Q: The target is inositol-polyphosphate 5-phosphatase from Teleostei.

Target sequence: MRTRWIIHNQGLDLVNVHLFHDASNLIACNSSPSVYSGNRQKALRYVINRISDGSYAPVPFFLFGDFNFRLDTLSLVESLSRSADVQTVKKDSSNEVEKIICEEKDNDHKVLLHIETKLFAYLHEAVFREDNGRALLKYDKEITAFQDVITEEDIRFPPSSYPYSEDYNKPTQYMNTRCPSWCDRILMSHSARDVIHRDGGGGQQCGV

Starting binder: MKLSRERILLLAEANRRIAEAAEGLGVDQEMILPIAIEIATLDEFRDELEEIIERAKEEIERRRR

Here is the predicted structure of the unmutated complex.
């Protein structure tokens, strides 16, 4: 859904976006970029091209919603498991991978990482929460394909992809169904930078 | 004209609510919305957006045939 707004003689396009999620953590680890990342890239490129197709006079635009962007999971897993023993378990009657288990060599062979189709469990999960996931930003790569046409300002949230759970235990308990990522985004055209109030490099807050 | 972070988030929420209403009624249209008053206080901006959302929902209902 695209809406065009006129605010004090400034036209803006607002577009709600919902892209497809990863169906399998195992398949997401097969390549960098993953097949899922490639499919989201095509879908988002189509959306952006639709905005800019010349049907209306061009205005700054914003894209909002659940992009379902994922970390570069292959590269992340390779980095996390560098000092680990990796075991790939296959189904009894096929060559199909059922799970991947990584055990630390230096920590009494504890399970460091356990991946199945609907399971992603990492022993040191605090890394996803600490400093708003800053250590993981280098794996947040899906947006880089669009740097020529869109940007993201520092109004983004901490990673909101902690597993959602309706468990009795606690609201903050992880559902280990996927690797945490920055799925919900606010993206904008480069021309939209002229419309927003930007924070200065000196730590100033938004002044409105 | 400059939009604050809070006003951008209010616009995002307004757009989400309009999109939900359109999807629920099977309306797939581009809409040009009236001017919101942005130079007022944040509360006045929020109130203007609520009025705009309600008018957009009424227009969506009118078009759902």
């Amino acid at each position: 859904m695209r809406t065009r707004w006129i605010i004090h003689n400034q036209g803006l396009d607002l577009v709600n976006v919902h892209l497809f999620h990863d169906a399998s953590n195992l398949i997401a680890c097969n390549s960098s970029p993953s097949v899922y990342s490639g499919n989201r890239q095509k879908a988002l490129r189509y959306v952006i091209n639709r905005i800019s197709d010349g049907s209306y006079a061009p205005v700054p635009f914003f894209l909002f919603g659940d992009f379902n962007f994922r970390l570069d999971t292959l590269s992340l897993v390779e980095s996390l498991s560098r000092s680990a023993d990796v075991q790939t378990v296959k189904k009894d009657s096929s060559n199909e991978v059922e799970k991947i288990i990584c055990e630390e060599k230096d920590n009494d062979h504890k399970v460091l990482l356990h991946i199945e189709t609907k399971l992603f469990a990492y022993l040191h999960e605090a890394v996803f929460r600490e400093d708003n996931g800053r250590a993981l930003l280098k794996y947040d790569k899906e947006i880089t394909a669009f740097q020529d046409v869109i940007t993201e300002e520092d109004i983004r949230f901490p990673p909101s992809s902690y597993p959602y759970s309706e468990d009795y235990n606690k609201p903050t308990q992880y559902m280990n169904t996927r690797c945490p990522s920055w799925c919900d985004r606010i993206l904008m055209s480069h021309s939209a930078r002229d419309v927003i109030h930007r924070d200065g490099g000196g730590g100033q807050q938004c002044g409105v | 004209m400059k939009l604050s972070r809070e006003r951008i988030l209010l616009l995002a929420e307004a757009n989400r609510r309009i999109a939900e209403a359109a999807e629920g009624l099977g309306v797939d249209q581009e809409m040009i919305l009236p001017i919101a008053i942005e130079i007022a206080t944040l509360d006045e901006f929020r109130d203007e957006l609520e009025e705009i959302i309600e008018r957009a929902k009424e227009e969506i209902e009118r078009r759902r045939r």

A: All structures and binding effects here, however plausible, are computed rather than measured.

Q: With methionine in place of Ala12 and isoleucine in place of Glu30, is the binder predicted to be stronger or weaker?

A: Much stronger, and this mutant becomes the baseline. Ala12 touches only target Phe64, whereas Met12 also reaches Leu14, Phe62 and Ile186, apparently filling a hydrophobic pocket. Ile30 trades salt bridges to target Arg2 and Arg50 and a hydrogen bond to Tyr56 for packing against Arg2 and Tyr56. This pairing cannot apportion the credit.

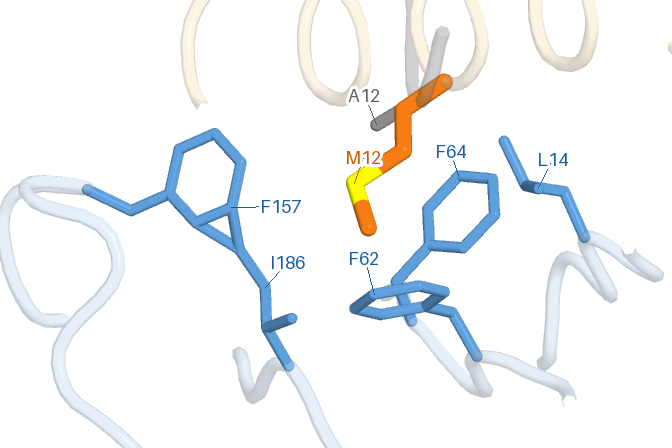
Methionine (orange) in place of binder Ala12 (gray), with target Leu14, Phe62, Phe64 and Ile186 (blue). Only one of the repeated predictions is pictured each time, with dashes for its possible hydrogen bonds; the text follows the consensus of the predictions, so the two can differ.

Q: Do tyrosines in place of binder Leu3 and Leu49 hurt or help predicted binding?

A: They hurt greatly. Tyr3 keeps its loop's backbone hydrogen bonds but exchanges packing against target Val195 for Gln10 and Leu12. Position 49, in the binder's second helix, loses target Trp5, and the binder shifts. Either ring may be too bulky.

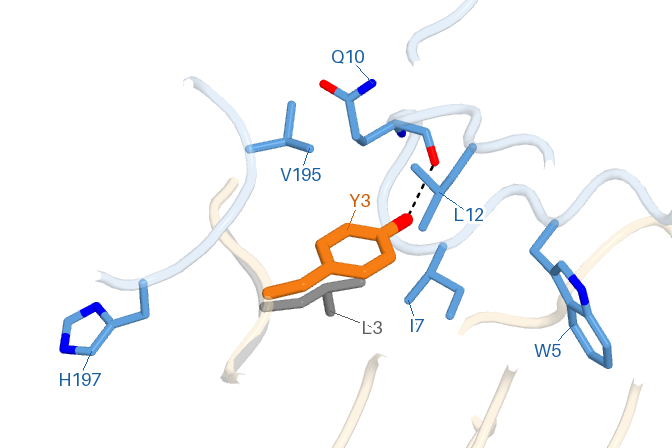
Tyrosine in place of binder Leu3, with target Ile7, Gln10, Leu12 and Val195.

Q: Do leucine in place of binder Ile35 and alanine in place of Ile52 compromise recognition?

A: No, predicted recognition improves, and both join the baseline. Leu35, in a loop, keeps its contacts with target Ile6 and Ile7 and adds Trp5, which helical position 52 now only grazes. Together they may accommodate that ring better.

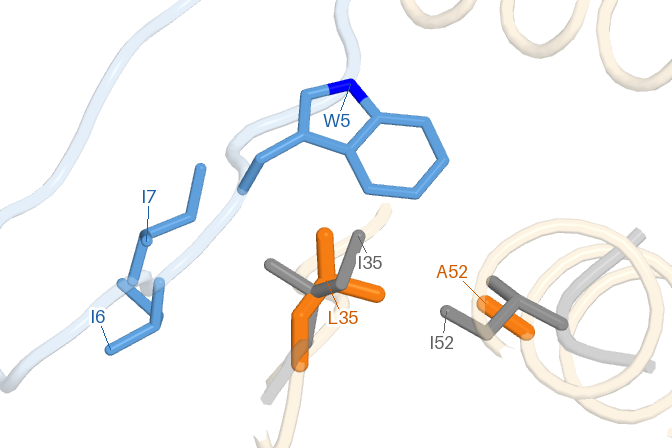
Leucine in place of binder Ile35 and alanine in place of Ile52, with target Trp5, Ile6 and Ile7.

Q: Does alanine in place of binder Leu35 disrupt association?

A: Yes, modelled association weakens. The backbone hydrogen bond to target Ile6 survives, but contact with Trp5 and Ile7 goes, suggesting that a methyl group is too short to cover them.

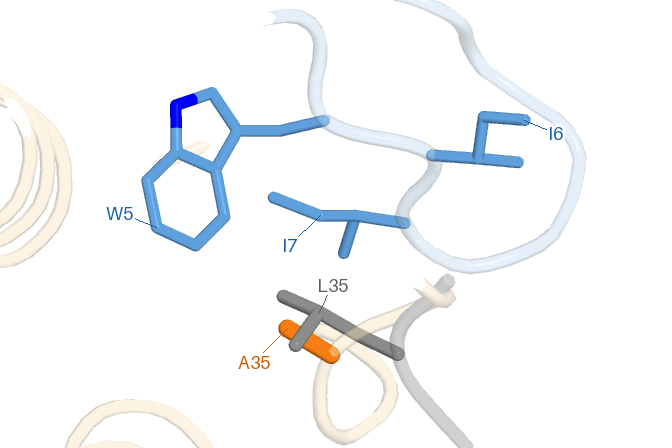
Alanine in place of binder Leu35, with target Trp5, Ile6 and Ile7.

Q: Is the binder stronger or weaker with leucine in place of Asp28 and valine in place of Leu49?

A: Far weaker, by prediction. Loop position 28 loses its salt bridge to target Arg50, the shorter Val49 loses target Trp5, and the binder sits differently. Either loss could be responsible.

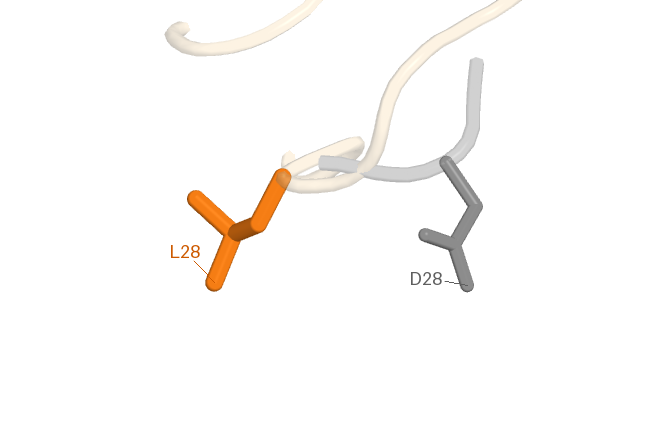
Leucine in place of binder Asp28, with the old binder laid onto the new pose.

Q: Does alanine in place of binder Met12 hurt or help?

A: It hurts predicted binding. Contacts with target Leu14, Phe62 and Ile186 disappear, leaving Phe64. This reversal isolates methionine's contribution and supports the idea that the pocket needs filling.

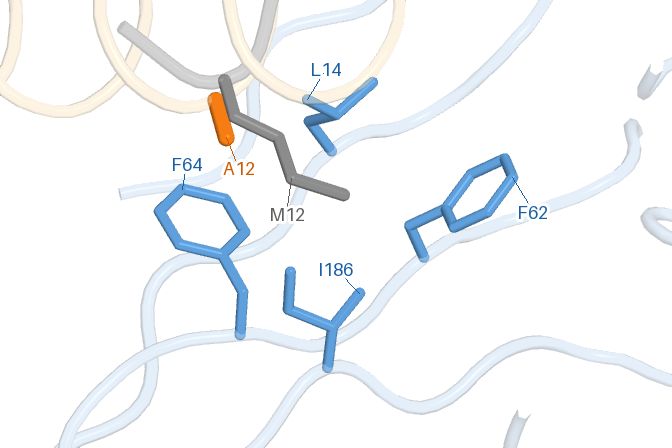
Alanine in place of binder Met12, with target Leu14, Phe62, Phe64 and Ile186.

Q: Does alanine in place of binder Lys2 compromise recognition?

A: No, computed recognition is about the same, so the baseline keeps lysine. Lys2 only brushes the target from Asp194 to His197, and alanine rests against His197. The charge seems dispensable.

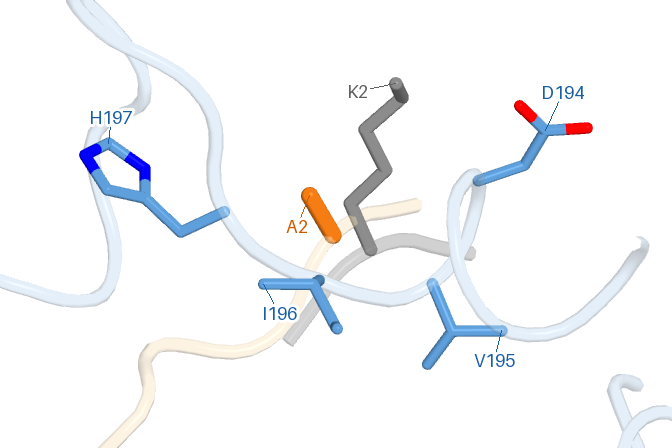
Alanine in place of binder Lys2, with target Asp194, Val195, Ile196 and His197.

Q: Do tyrosine in place of binder Ile8 and methionine in place of Asp28 disrupt association?

A: Yes, severely in the prediction. Tyr8, in the first helix, adds target Ile186 to its contacts with Phe62 and Ile196, but the binder shifts and its Met12 loses target Phe62. Met28 gives up the salt bridge to target Arg50. Crowding, the lost charge or both may be to blame.

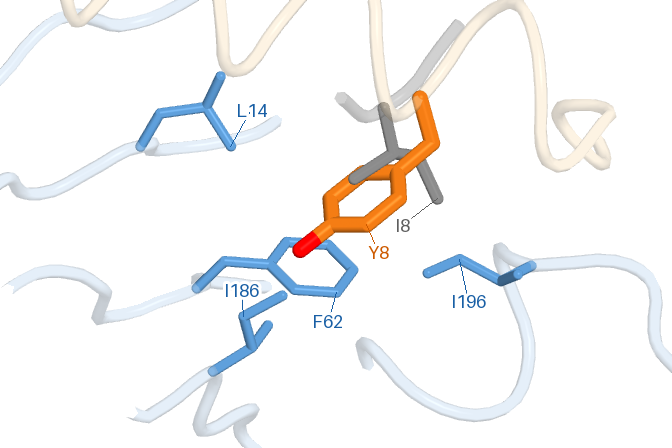
Tyrosine in place of binder Ile8, with target Leu14, Phe62, Ile186 and Ile196.

Q: Do isoleucine in place of binder Met1 and valine in place of Ile30 make a stronger or weaker binder?

A: Neither; predicted binding is comparable, and the baseline stands. Position 1 moves its side-chain contacts from target Ile7 and Gln10 to His8, keeping its backbone hydrogen bond to Gln10. Val30 still meets target Arg2 and Tyr56, so a smaller branched residue appears adequate.

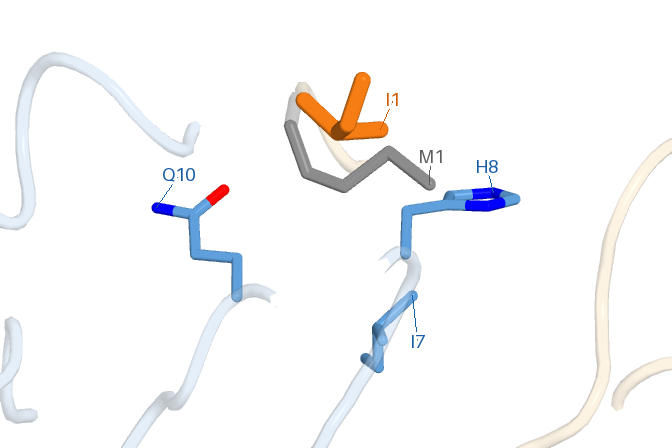
Isoleucine in place of binder Met1, with target Ile7, His8 and Gln10.

Q: Does glutamate in place of binder Ile30 hurt or help?

A: It hurts computed binding. Salt bridges to target Arg2 and Arg50 return, but packing against Tyr56 goes. Charged groups pay to shed water, so nonpolar contact may be worth more at this strand position.

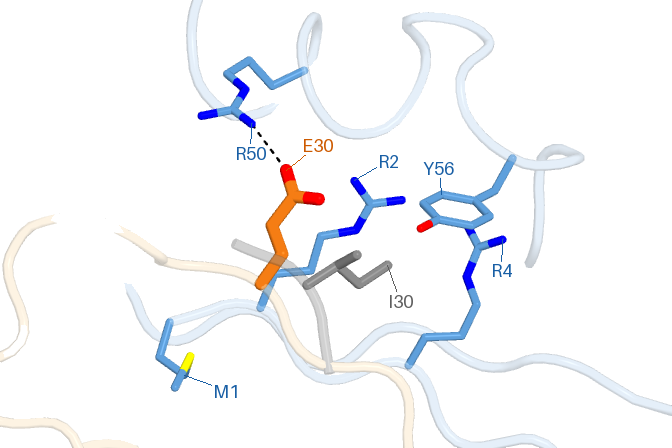
Glutamate in place of binder Ile30, with target Arg2, Arg50 and Tyr56.

Q: Do lysine in place of binder Met12 and glutamate in place of Ile30 compromise recognition?

A: Yes, predicted recognition falls sharply. Lys12 keeps target Phe64 and Ile186 but loses Leu14 and Phe62, while Glu30 loses target Tyr56 and only skims Arg2. The drop exceeds that for glutamate alone, plausibly because lysine brings charge into a hydrophobic pocket.

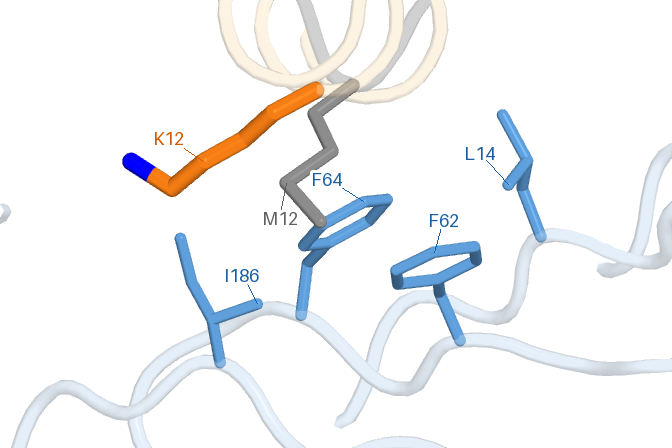
Lysine in place of binder Met12, with target Leu14, Phe62, Phe64 and Ile186.

Q: Do asparagine in place of binder Lys2 and tyrosine in place of Leu35 disrupt association?

A: Yes, modelled association is much weaker. Asn2 touches target His197, much as alanine does. Tyr35 retains the backbone bond to target Ile6 but loses Trp5 and Ile7. A poorly fitting ring is the likelier cause, though neither edit is isolated.

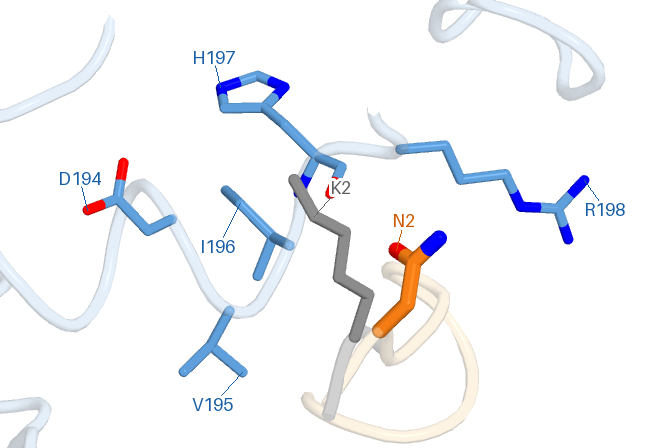
Asparagine in place of binder Lys2, with target Asp194 through Arg198.

Q: Is the binder stronger or weaker with tyrosine in place of Lys2?

A: Neither; it is expected to bind similarly, and the baseline stays. Tyrosine lies against target Asp194 and His197, which lysine only grazes, yet the closer contact seems to add little.

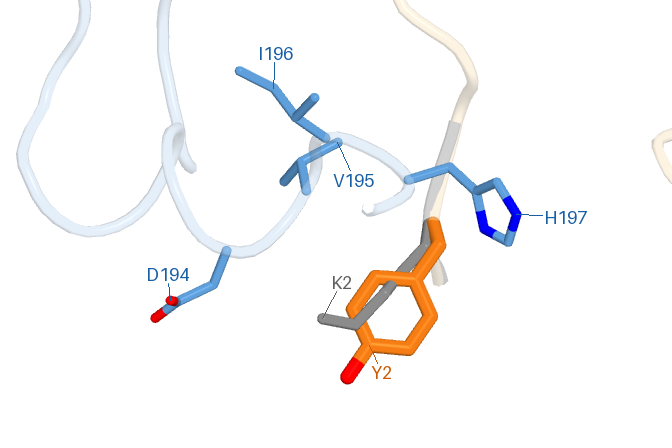
Tyrosine in place of binder Lys2, with target Asp194 through His197.

Q: Does leucine in place of binder Asn15 hurt or help?

A: It hurts predicted binding badly. From the first helix, Asn15 hydrogen-bonds to target Thr3 and the backbones of Met1 and Leu14. Leucine's side chain cannot make these bonds, which probably explains the loss, although the mutant's placement is too uncertain to describe its contacts.

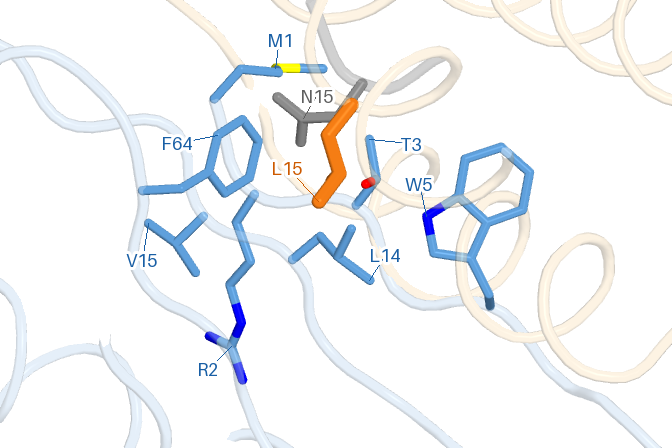
Leucine in place of binder Asn15, laid onto the earlier design's pose, with target Met1, Thr3, Leu14 and Phe64.

Q: Does phenylalanine in place of binder Met31 compromise recognition?

A: No, predicted recognition improves, making this the baseline. Both residues touch target Met1 and pair through the backbone with Arg2 and Arg4. Binder Gln29 also gains contact with target Met1. Phenylalanine may suit the strand better, but such similar contacts leave the gain largely unexplained.

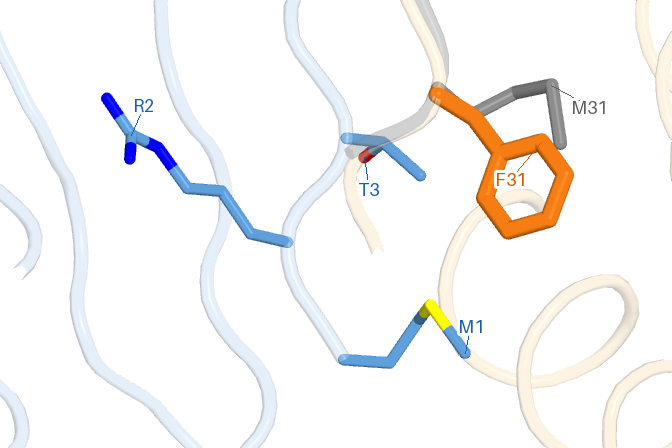
Phenylalanine in place of binder Met31, with target Met1, Arg2 and Thr3.

Q: Do isoleucine in place of binder Met12 and glutamate in place of Pro34 disrupt association?

A: Yes, computed association weakens. Ile12 keeps target Leu14, Phe64 and Ile186 but misses Phe62, perhaps for lack of reach. Strand position 34 only brushes target Ile6 either way, though that edit could still contribute.

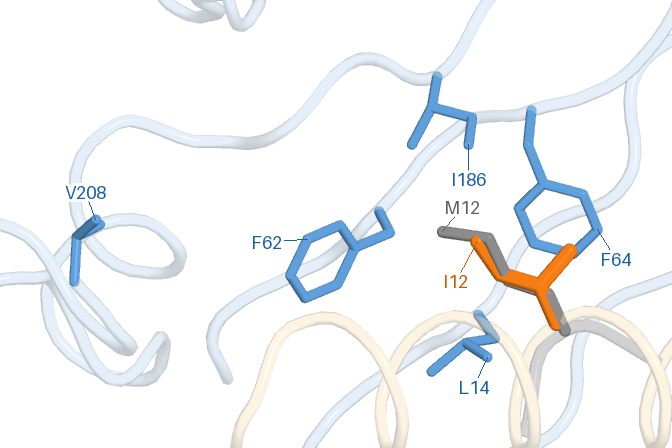
Isoleucine in place of binder Met12, with target Leu14, Phe62, Phe64 and Ile186.

Q: Which design is best overall?

A: The one carrying Met12, Ile30, Phe31, Leu35 and Ala52. It is predicted to bind far better than the starting design, with a confidently modelled interface.

Its sequence: MKLSRERILLLMEANRRIAEAAEGLGVDQIFILPLAIEIATLDEFRDELEEAIERAKEEIERRRR

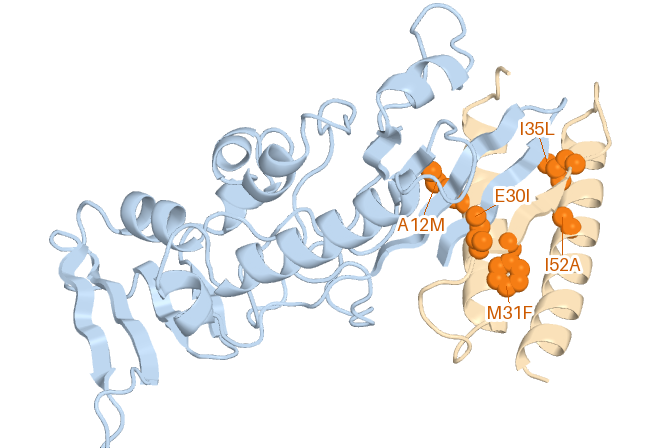
The final complex, with the target pale blue, the binder pale orange and side chains that differ from the start as orange spheres.

Q: What does this target want from a binder?

A: The predictions favor a long, flexible, nonpolar side chain at binder position 12, reaching target Leu14, Phe62, Phe64 and Ile186, and a hydrogen-bonding asparagine at 15. Along the binder strand that pairs with target Arg2 through Ile6, they favor a branched hydrophobic residue at 30 and phenylalanine at 31, followed by leucine at 35 to cover target Trp5 and Ile7. Binder position 2 tolerates variety.

On the binder, they disfavor alanine at 12 or 35, leucine at 15, and glutamate at 30 despite its salt bridges. Evidence from paired edits is less certain, but favors keeping Leu3, Ile8, Asp28 and Leu49, and avoiding lysine at 12 or tyrosine at 35.